Q: The target is a Tox-GHH domain-containing protein from Lachnospiraceae: MSRRTSEASKAIREAWVTEQQLVLEGKGTRDWTPEQQQSIIDKGKSYDDEGKAFEGHHMKSAEAYPEYQGHSKNIQFLSRIEHQEAYGGSYRNHTNGYYDSETHLTIDFGENIYIPCEVIALSNPVTCLSFNEIIEEKPLEQKLERKTNY

The starting design is a 72-residue minibinder: MSELERYKQQFEEALRARDYERAFRIVVEAAGARSKAAILRVYLRFSAFVRQNGASPEDLAEVRRVYRRFLQ

The predicted pose of the binder on its target:
Amino acid sequence: MSRRTSEASKAIREAWVTEQQLVLEGKGTRDWTPEQQQSIIDKGKSYDDEGKAFEGHHMKSAEAYPEYQGHSKNIQFLSRIEHQEAYGGSYRNHTNGYYDSETHLTIDFGENIYIPCEVIALSNPVTCLSFNEIIEEKPLEQKLERKTNY
Amino acid sequence: MSELERYKQQFEEALRARDYERAFRIVVEAAGARSKAAILRVYLRFSAFVRQNGASPEDLAEVRRVYRRFLQ
């Protein structure tokens, strides 16, 4: 990503707007934690454990595939480390595929158009059980207990 | 009857009628939400509430449309 046009940056902003809408429905393109869901809702972005924003990765990289620079469905949200791995350690490299964080490999699109990220149901959506909780000013506590140490 | 109890009763009436626009306006008013951030917070909680109470995907889509219209 050594060069980013205004269209490429707009695609990332639009992708975050869409992700926020998904999170409002208990869905996402990643299994966001409750804290990450709240951040997407409140701030329009998610942050990793080190407090760095998730990055909008152009799966068909913007320089190599300029016709897709403005396509928000060509965006995959990756942590900074994942994003570096998707580019093979150098942003001078081009990408053409979906980064699989479990295998640390890219699933190549070949000569096809990009495949938008799958929409999944969130494992721990933000919940609200009562009228009083809807109108309360303070952040909601999670209904389910955190994963216990037992 | 307190003001909050009146809001709650009106909210429940709106939901029984499946009038999501009215239900949302009631909770926004009851929360005193004036900023876009506060209104969004109320929307998220409202949407989660109706989902947990068995709203269909079509109903949830209407709830989202209500929120979008509210911000215009």

How does it sit?

A: Every structure and outcome here is computed, not measured. Binder helices 1 and 2 gather around a hydrophobic patch formed by target F131, I134 and I135. Helix 3 lies along the neighbouring loops, reaching target T127 on one side and L140 on the other.

Q: What does A30F do in binder helix 2?

A: It ranks lower than the parent, meaning the best design so far. A30 rests against target I135, while the mutant has no reliable placement. There may be too little room for a ring.

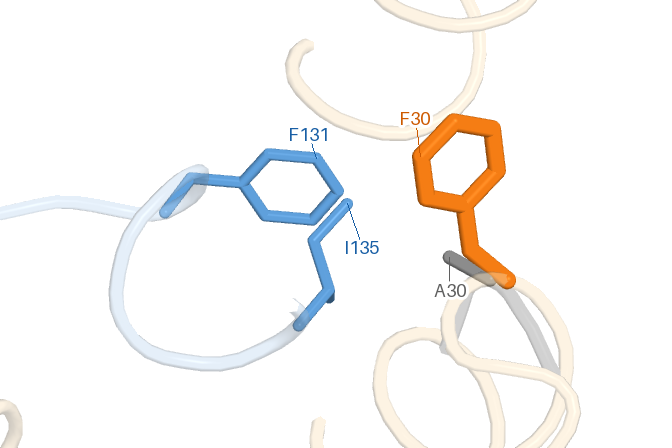
A30F is overlaid on the parent's pose, with the old side chain gray, the new one orange, and target F131 and I135 blue. Here and below, any dashes link polar atoms that lie close in one sampled model; the text follows the consensus of the predictions, so the two can differ.

Q: And R51H, in helix 3?

A: The ranking is about level, so the parent stays. R51 only grazes target L24, E25 and G26, perhaps leaving little to lose. Where the histidine sits is uncertain.

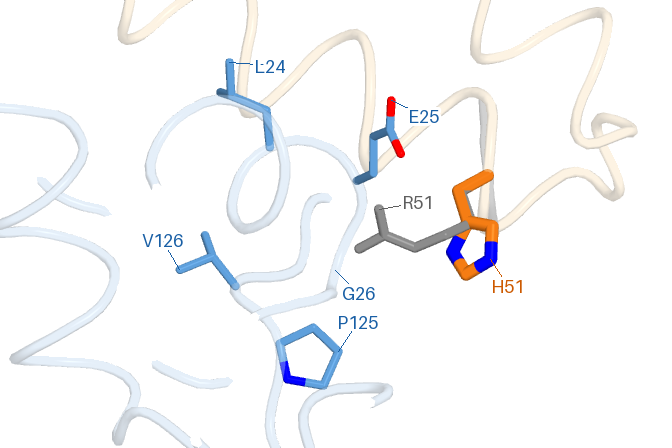
R51H is overlaid on the parent's pose near target L24, E25 and G26.

Q: What about A61E, in helix 4?

A: It ranks about the same and is not kept. A61 has no lasting target contact, which may explain the indifference, though the mutant's placement is unclear.

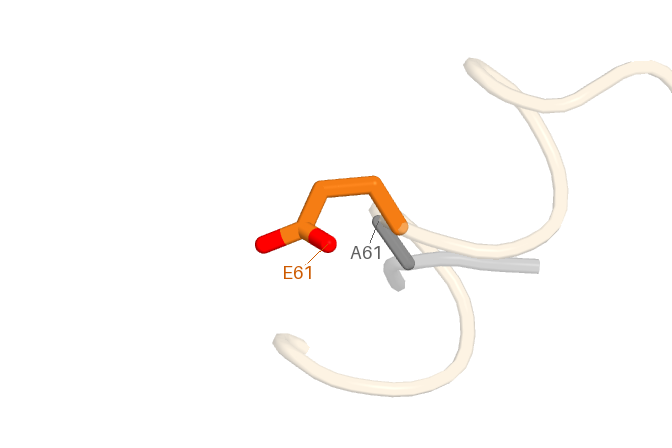
A61E is shown with no target residue close enough to draw.

Q: How does K8I/A31L fare?

A: The pair ranks lower. K8 in helix 1 leans on target F131, and A31 in helix 2 on target I135. The mutant cannot be placed confidently. Leucine might crowd the patch, but either change could be responsible.

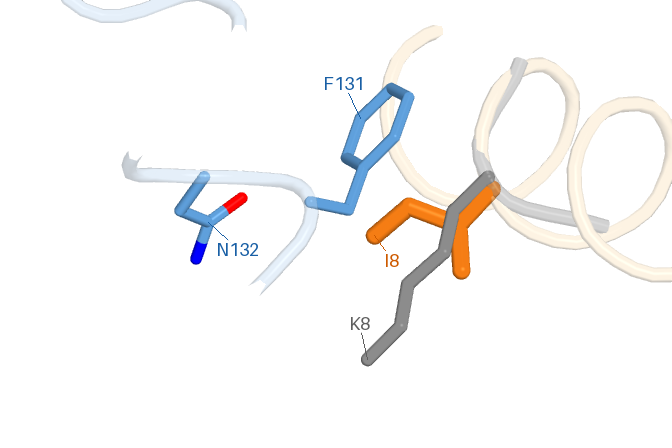
K8I is overlaid on the parent's pose beside target F131 and N132.

Q: And F11A/L40I?

A: This ranks lower, with no dependable pose. F11 in helix 1 covers target F131 and I134, whereas L40 in helix 3 makes no steady contact. Losing the ring is the likelier cause, though it is not isolated.

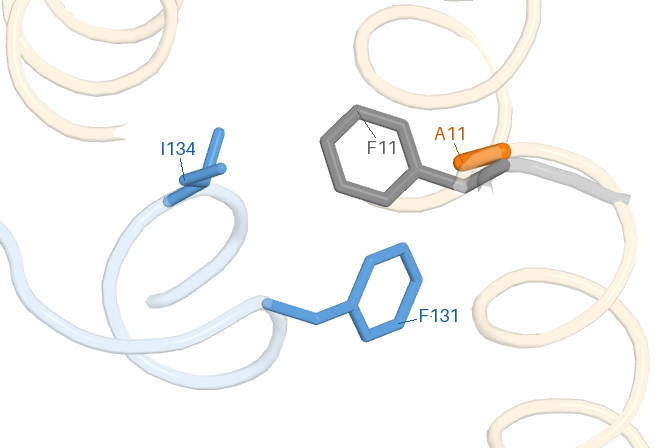
F11A is overlaid on the parent's pose beside target F131 and I134.

Q: What happens with R45F, in helix 3?

A: It ranks lower. R45 lies against target I134 and L140 and hydrogen-bonds to the backbone of target E133, E136 and K138. The mutant's pose is uncertain, but a phenylalanine side chain cannot donate those bonds, which probably matters.

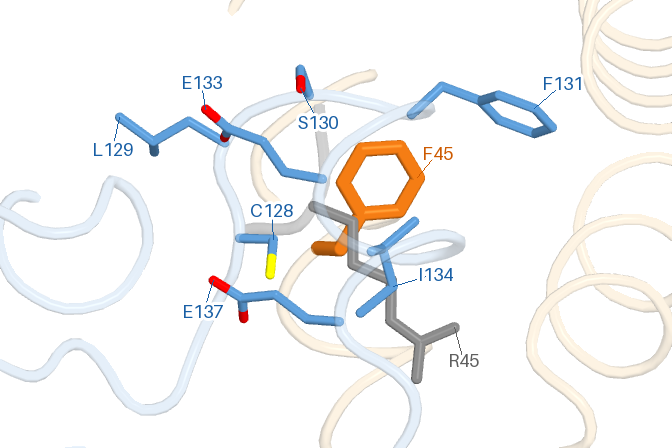
R45F is shown with target residues including C128, E133 and I134.

Q: And F11V/R45V?

A: The mutant ranks lower and has no clear placement. Valine offers neither F11's broad face for target F131 and I134 nor R45's reach to the target backbone, so either loss could count.

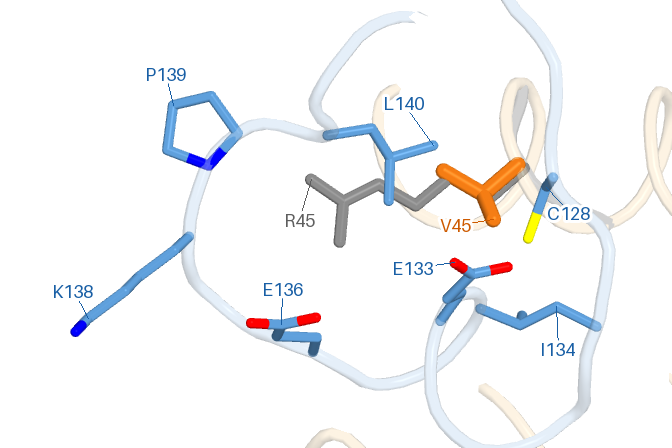
R45V is overlaid on the parent's pose near target E133, I134, E136 and K138.

Q: What does A48I do in helix 3?

A: It ranks higher and becomes the parent. Alanine touches only target T127, while isoleucine also reaches target L24, V126 and C128. The branched hydrophobic side chain seems to fill space between a target helix and loop.

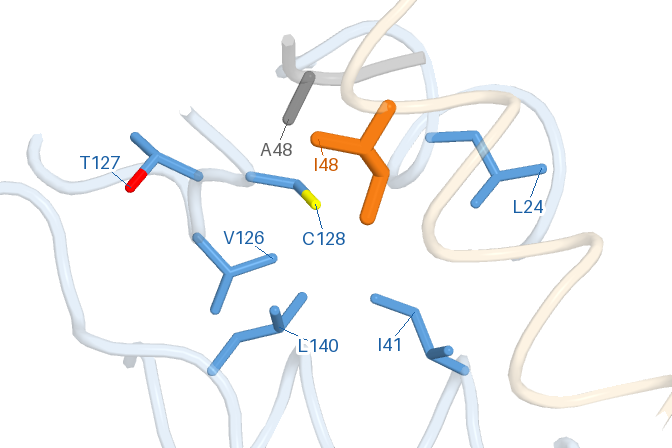
A48I is shown with target L24, V126, T127 and C128.

Q: How about V27A/L44Q?

A: This pair ranks far higher, and both changes carry forward. In helix 2, V27 presses against target F131, I134 and I135, which alanine merely brushes. In helix 3, Q44 retains leucine's contacts with target L24 and I41, and binder Y43 now meets target L24. A smaller residue may let the helices settle, or glutamine may suit a partly exposed edge, but the contacts do not explain so large a gain or apportion it.

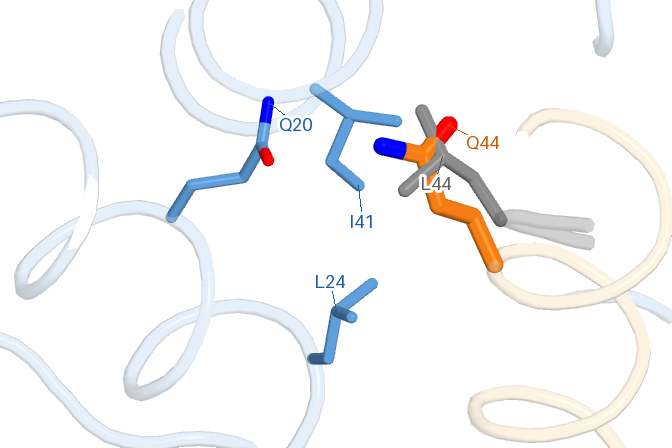
L44Q is shown with target Q20, L24 and I41.

Q: And L60V, in helix 4?

A: It ranks far lower, without a trustworthy pose. L60 only skims target E25, so its target contacts do not account for this. Valine, which is shorter and less suited to helices, might disturb the binder's own fold.

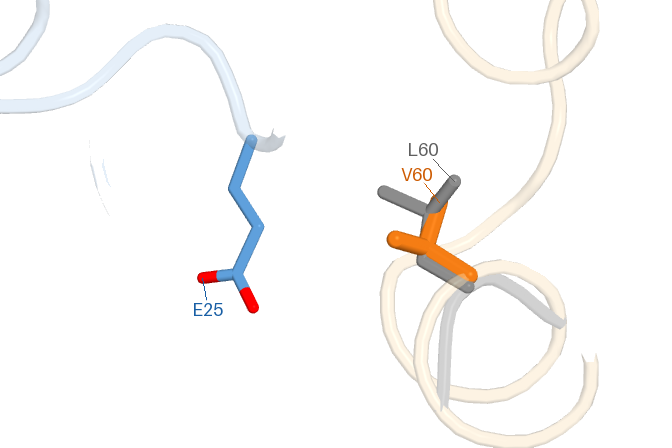
L60V is overlaid on the parent's pose near target E25.

Q: What about L40K, in helix 3?

A: The mutant ranks higher and is the new parent. Leucine has no consistent partner, and lysine just reaches target Q20. A flexible, charged side chain may suit this polar rim, though so faint a contact is thin evidence.

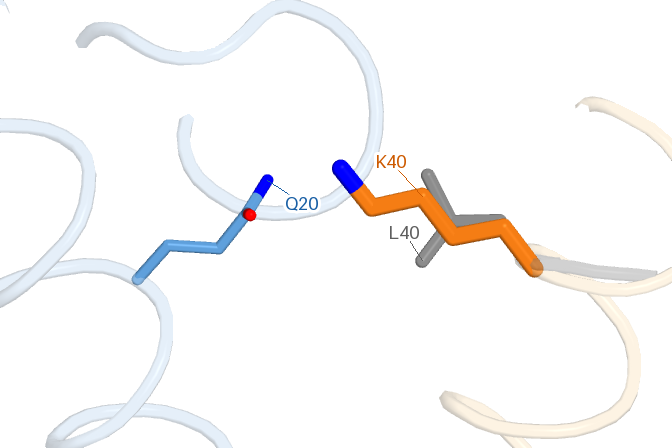
L40K is shown with target Q20.

Q: How does R45H fare?

A: It ranks lower. Histidine preserves the packing against target C128, I134 and L140 and the bond to target E133's backbone, but loses the bonds to target E136 and K138. Binder Q44 gains a hydrogen bond to target I41's backbone, apparently too little to replace arginine's long reach and multiple donors.

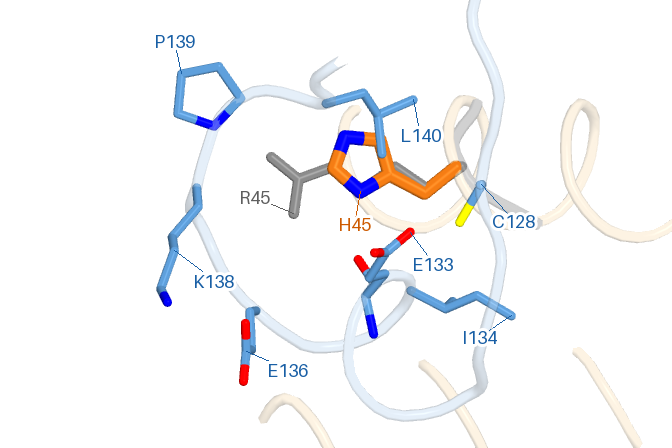
R45H is shown with target E133, I134, E136 and K138.

Q: And R45E/F46V?

A: Together they rank lower. E45 still touches target C128 and I134 and forms a salt bridge with target K143, but gives up the backbone bonds and target L140. Next door, V46 meets target I134 as F46 does. Glutamate's inability to donate hydrogen bonds is a plausible cause, though the smaller valine may contribute.

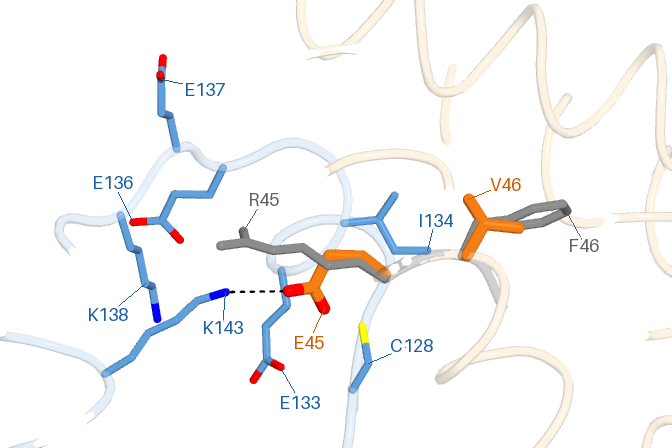
R45E/F46V is shown with target C128, I134 and K143.

Q: What happens with Y43K/R45H?

A: It ranks far lower and cannot be positioned reliably. In the parent, Y43 hydrogen-bonds to target Q21 and rests on target L24, while R45 holds the target backbone. Since R45H alone costs less, losing tyrosine's ring and hydroxyl probably adds to the damage.

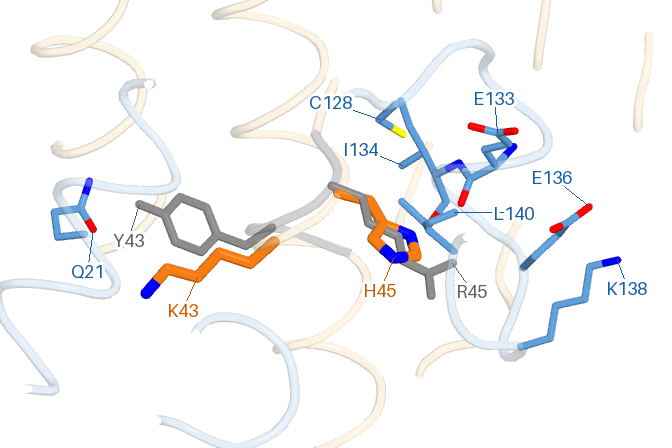
Y43K/R45H is overlaid on the parent's pose near target Q21, E133, E136 and K138.

Q: And I48H?

A: This one ranks far lower, and its placement is unresolved. I48 nestles among target L24, V126, T127 and C128. A flat, polar ring presumably fits that largely hydrophobic niche poorly.

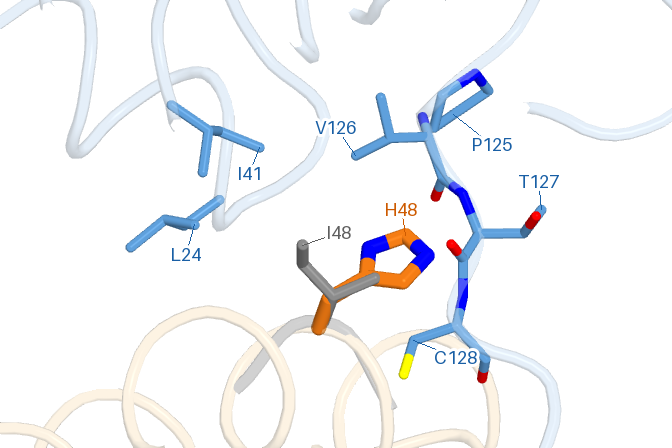
I48H is overlaid on the parent's pose among target L24, V126, T127 and C128.

Q: What does F11H/F46Y do?

A: The pair ranks far lower. H11 keeps target F131 but loses I134, Y46 stays against target I134, and binder Q44 gains a bond to target I41's backbone. Both changes bring polar groups to a hydrophobic patch, so either may be costly.

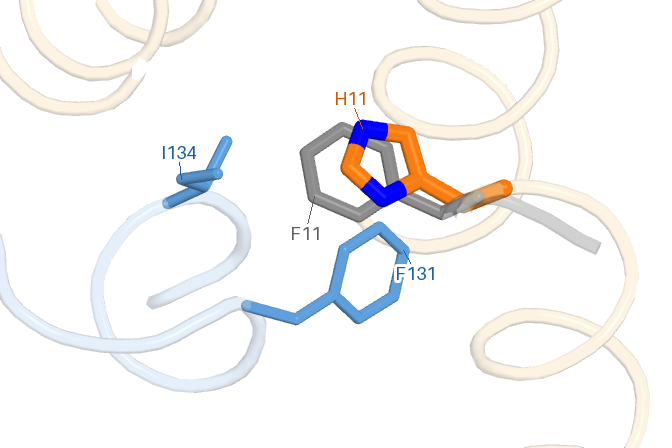
F11H is shown with target F131 and I134.

Q: How about K8R, in helix 1?

A: Its rank is essentially unchanged, and the parent stays. Both residues lie against target F131, probably through their similar hydrocarbon stems.

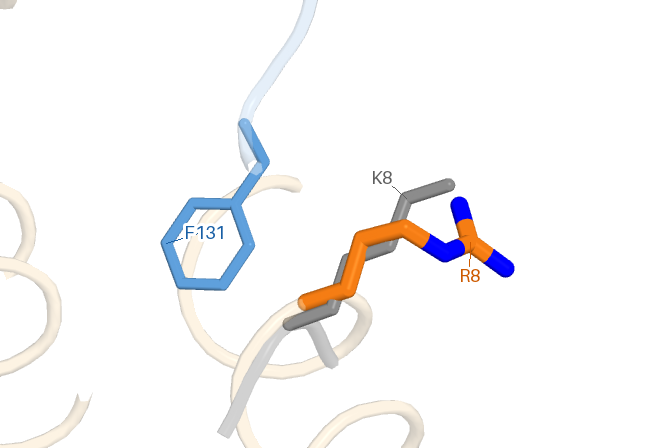
K8R is shown with target F131.

Q: Which design is best overall?

A: The one carrying V27A/L40K/L44Q/A48I, which ranks far higher than the start and has a confidently predicted interface: MSELERYKQQFEEALRARDYERAFRIAVEAAGARSKAAIKRVYQRFSIFVRQNGASPEDLAEVRRVYRRFLQ

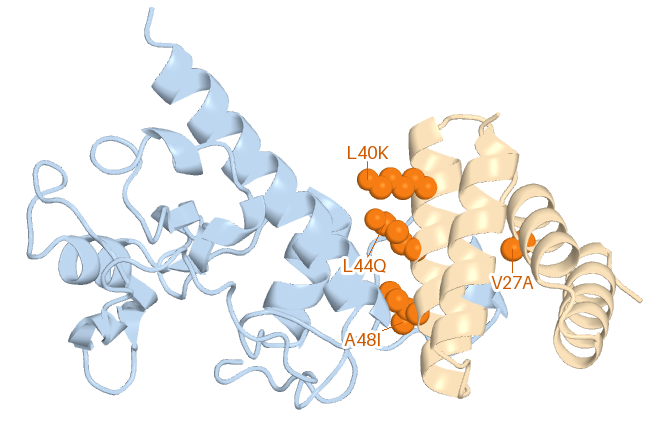
The final complex shows the target in pale blue, the binder in pale orange, and side chains that differ from the start as orange spheres.

Q: What does this target want from a binder?

A: The predictions favor hydrophobic cover for target F131, I134 and I135, supplied by binder F11, F46 and F49, with alanines at 27, 30 and 31. Lysine or arginine serves at binder position 8.

Along helix 3, they favor arginine at 45 to bond with the target backbone, isoleucine at 48 to fill the niche beside target L24, and probably tyrosine at 43. Polar residues appear to suit binder positions 40 and 44, although Q44's effect cannot be separated from A27's. In the final model, binder R51 and Q52 also bond to the target backbone, and binder R64 forms a salt bridge with target E25.

The predictions argue against bulk at binder position 30, histidine at 48, valine at 60 and replacing R45. Every mutant lacking F11 also ranks lower, though each carries a second change.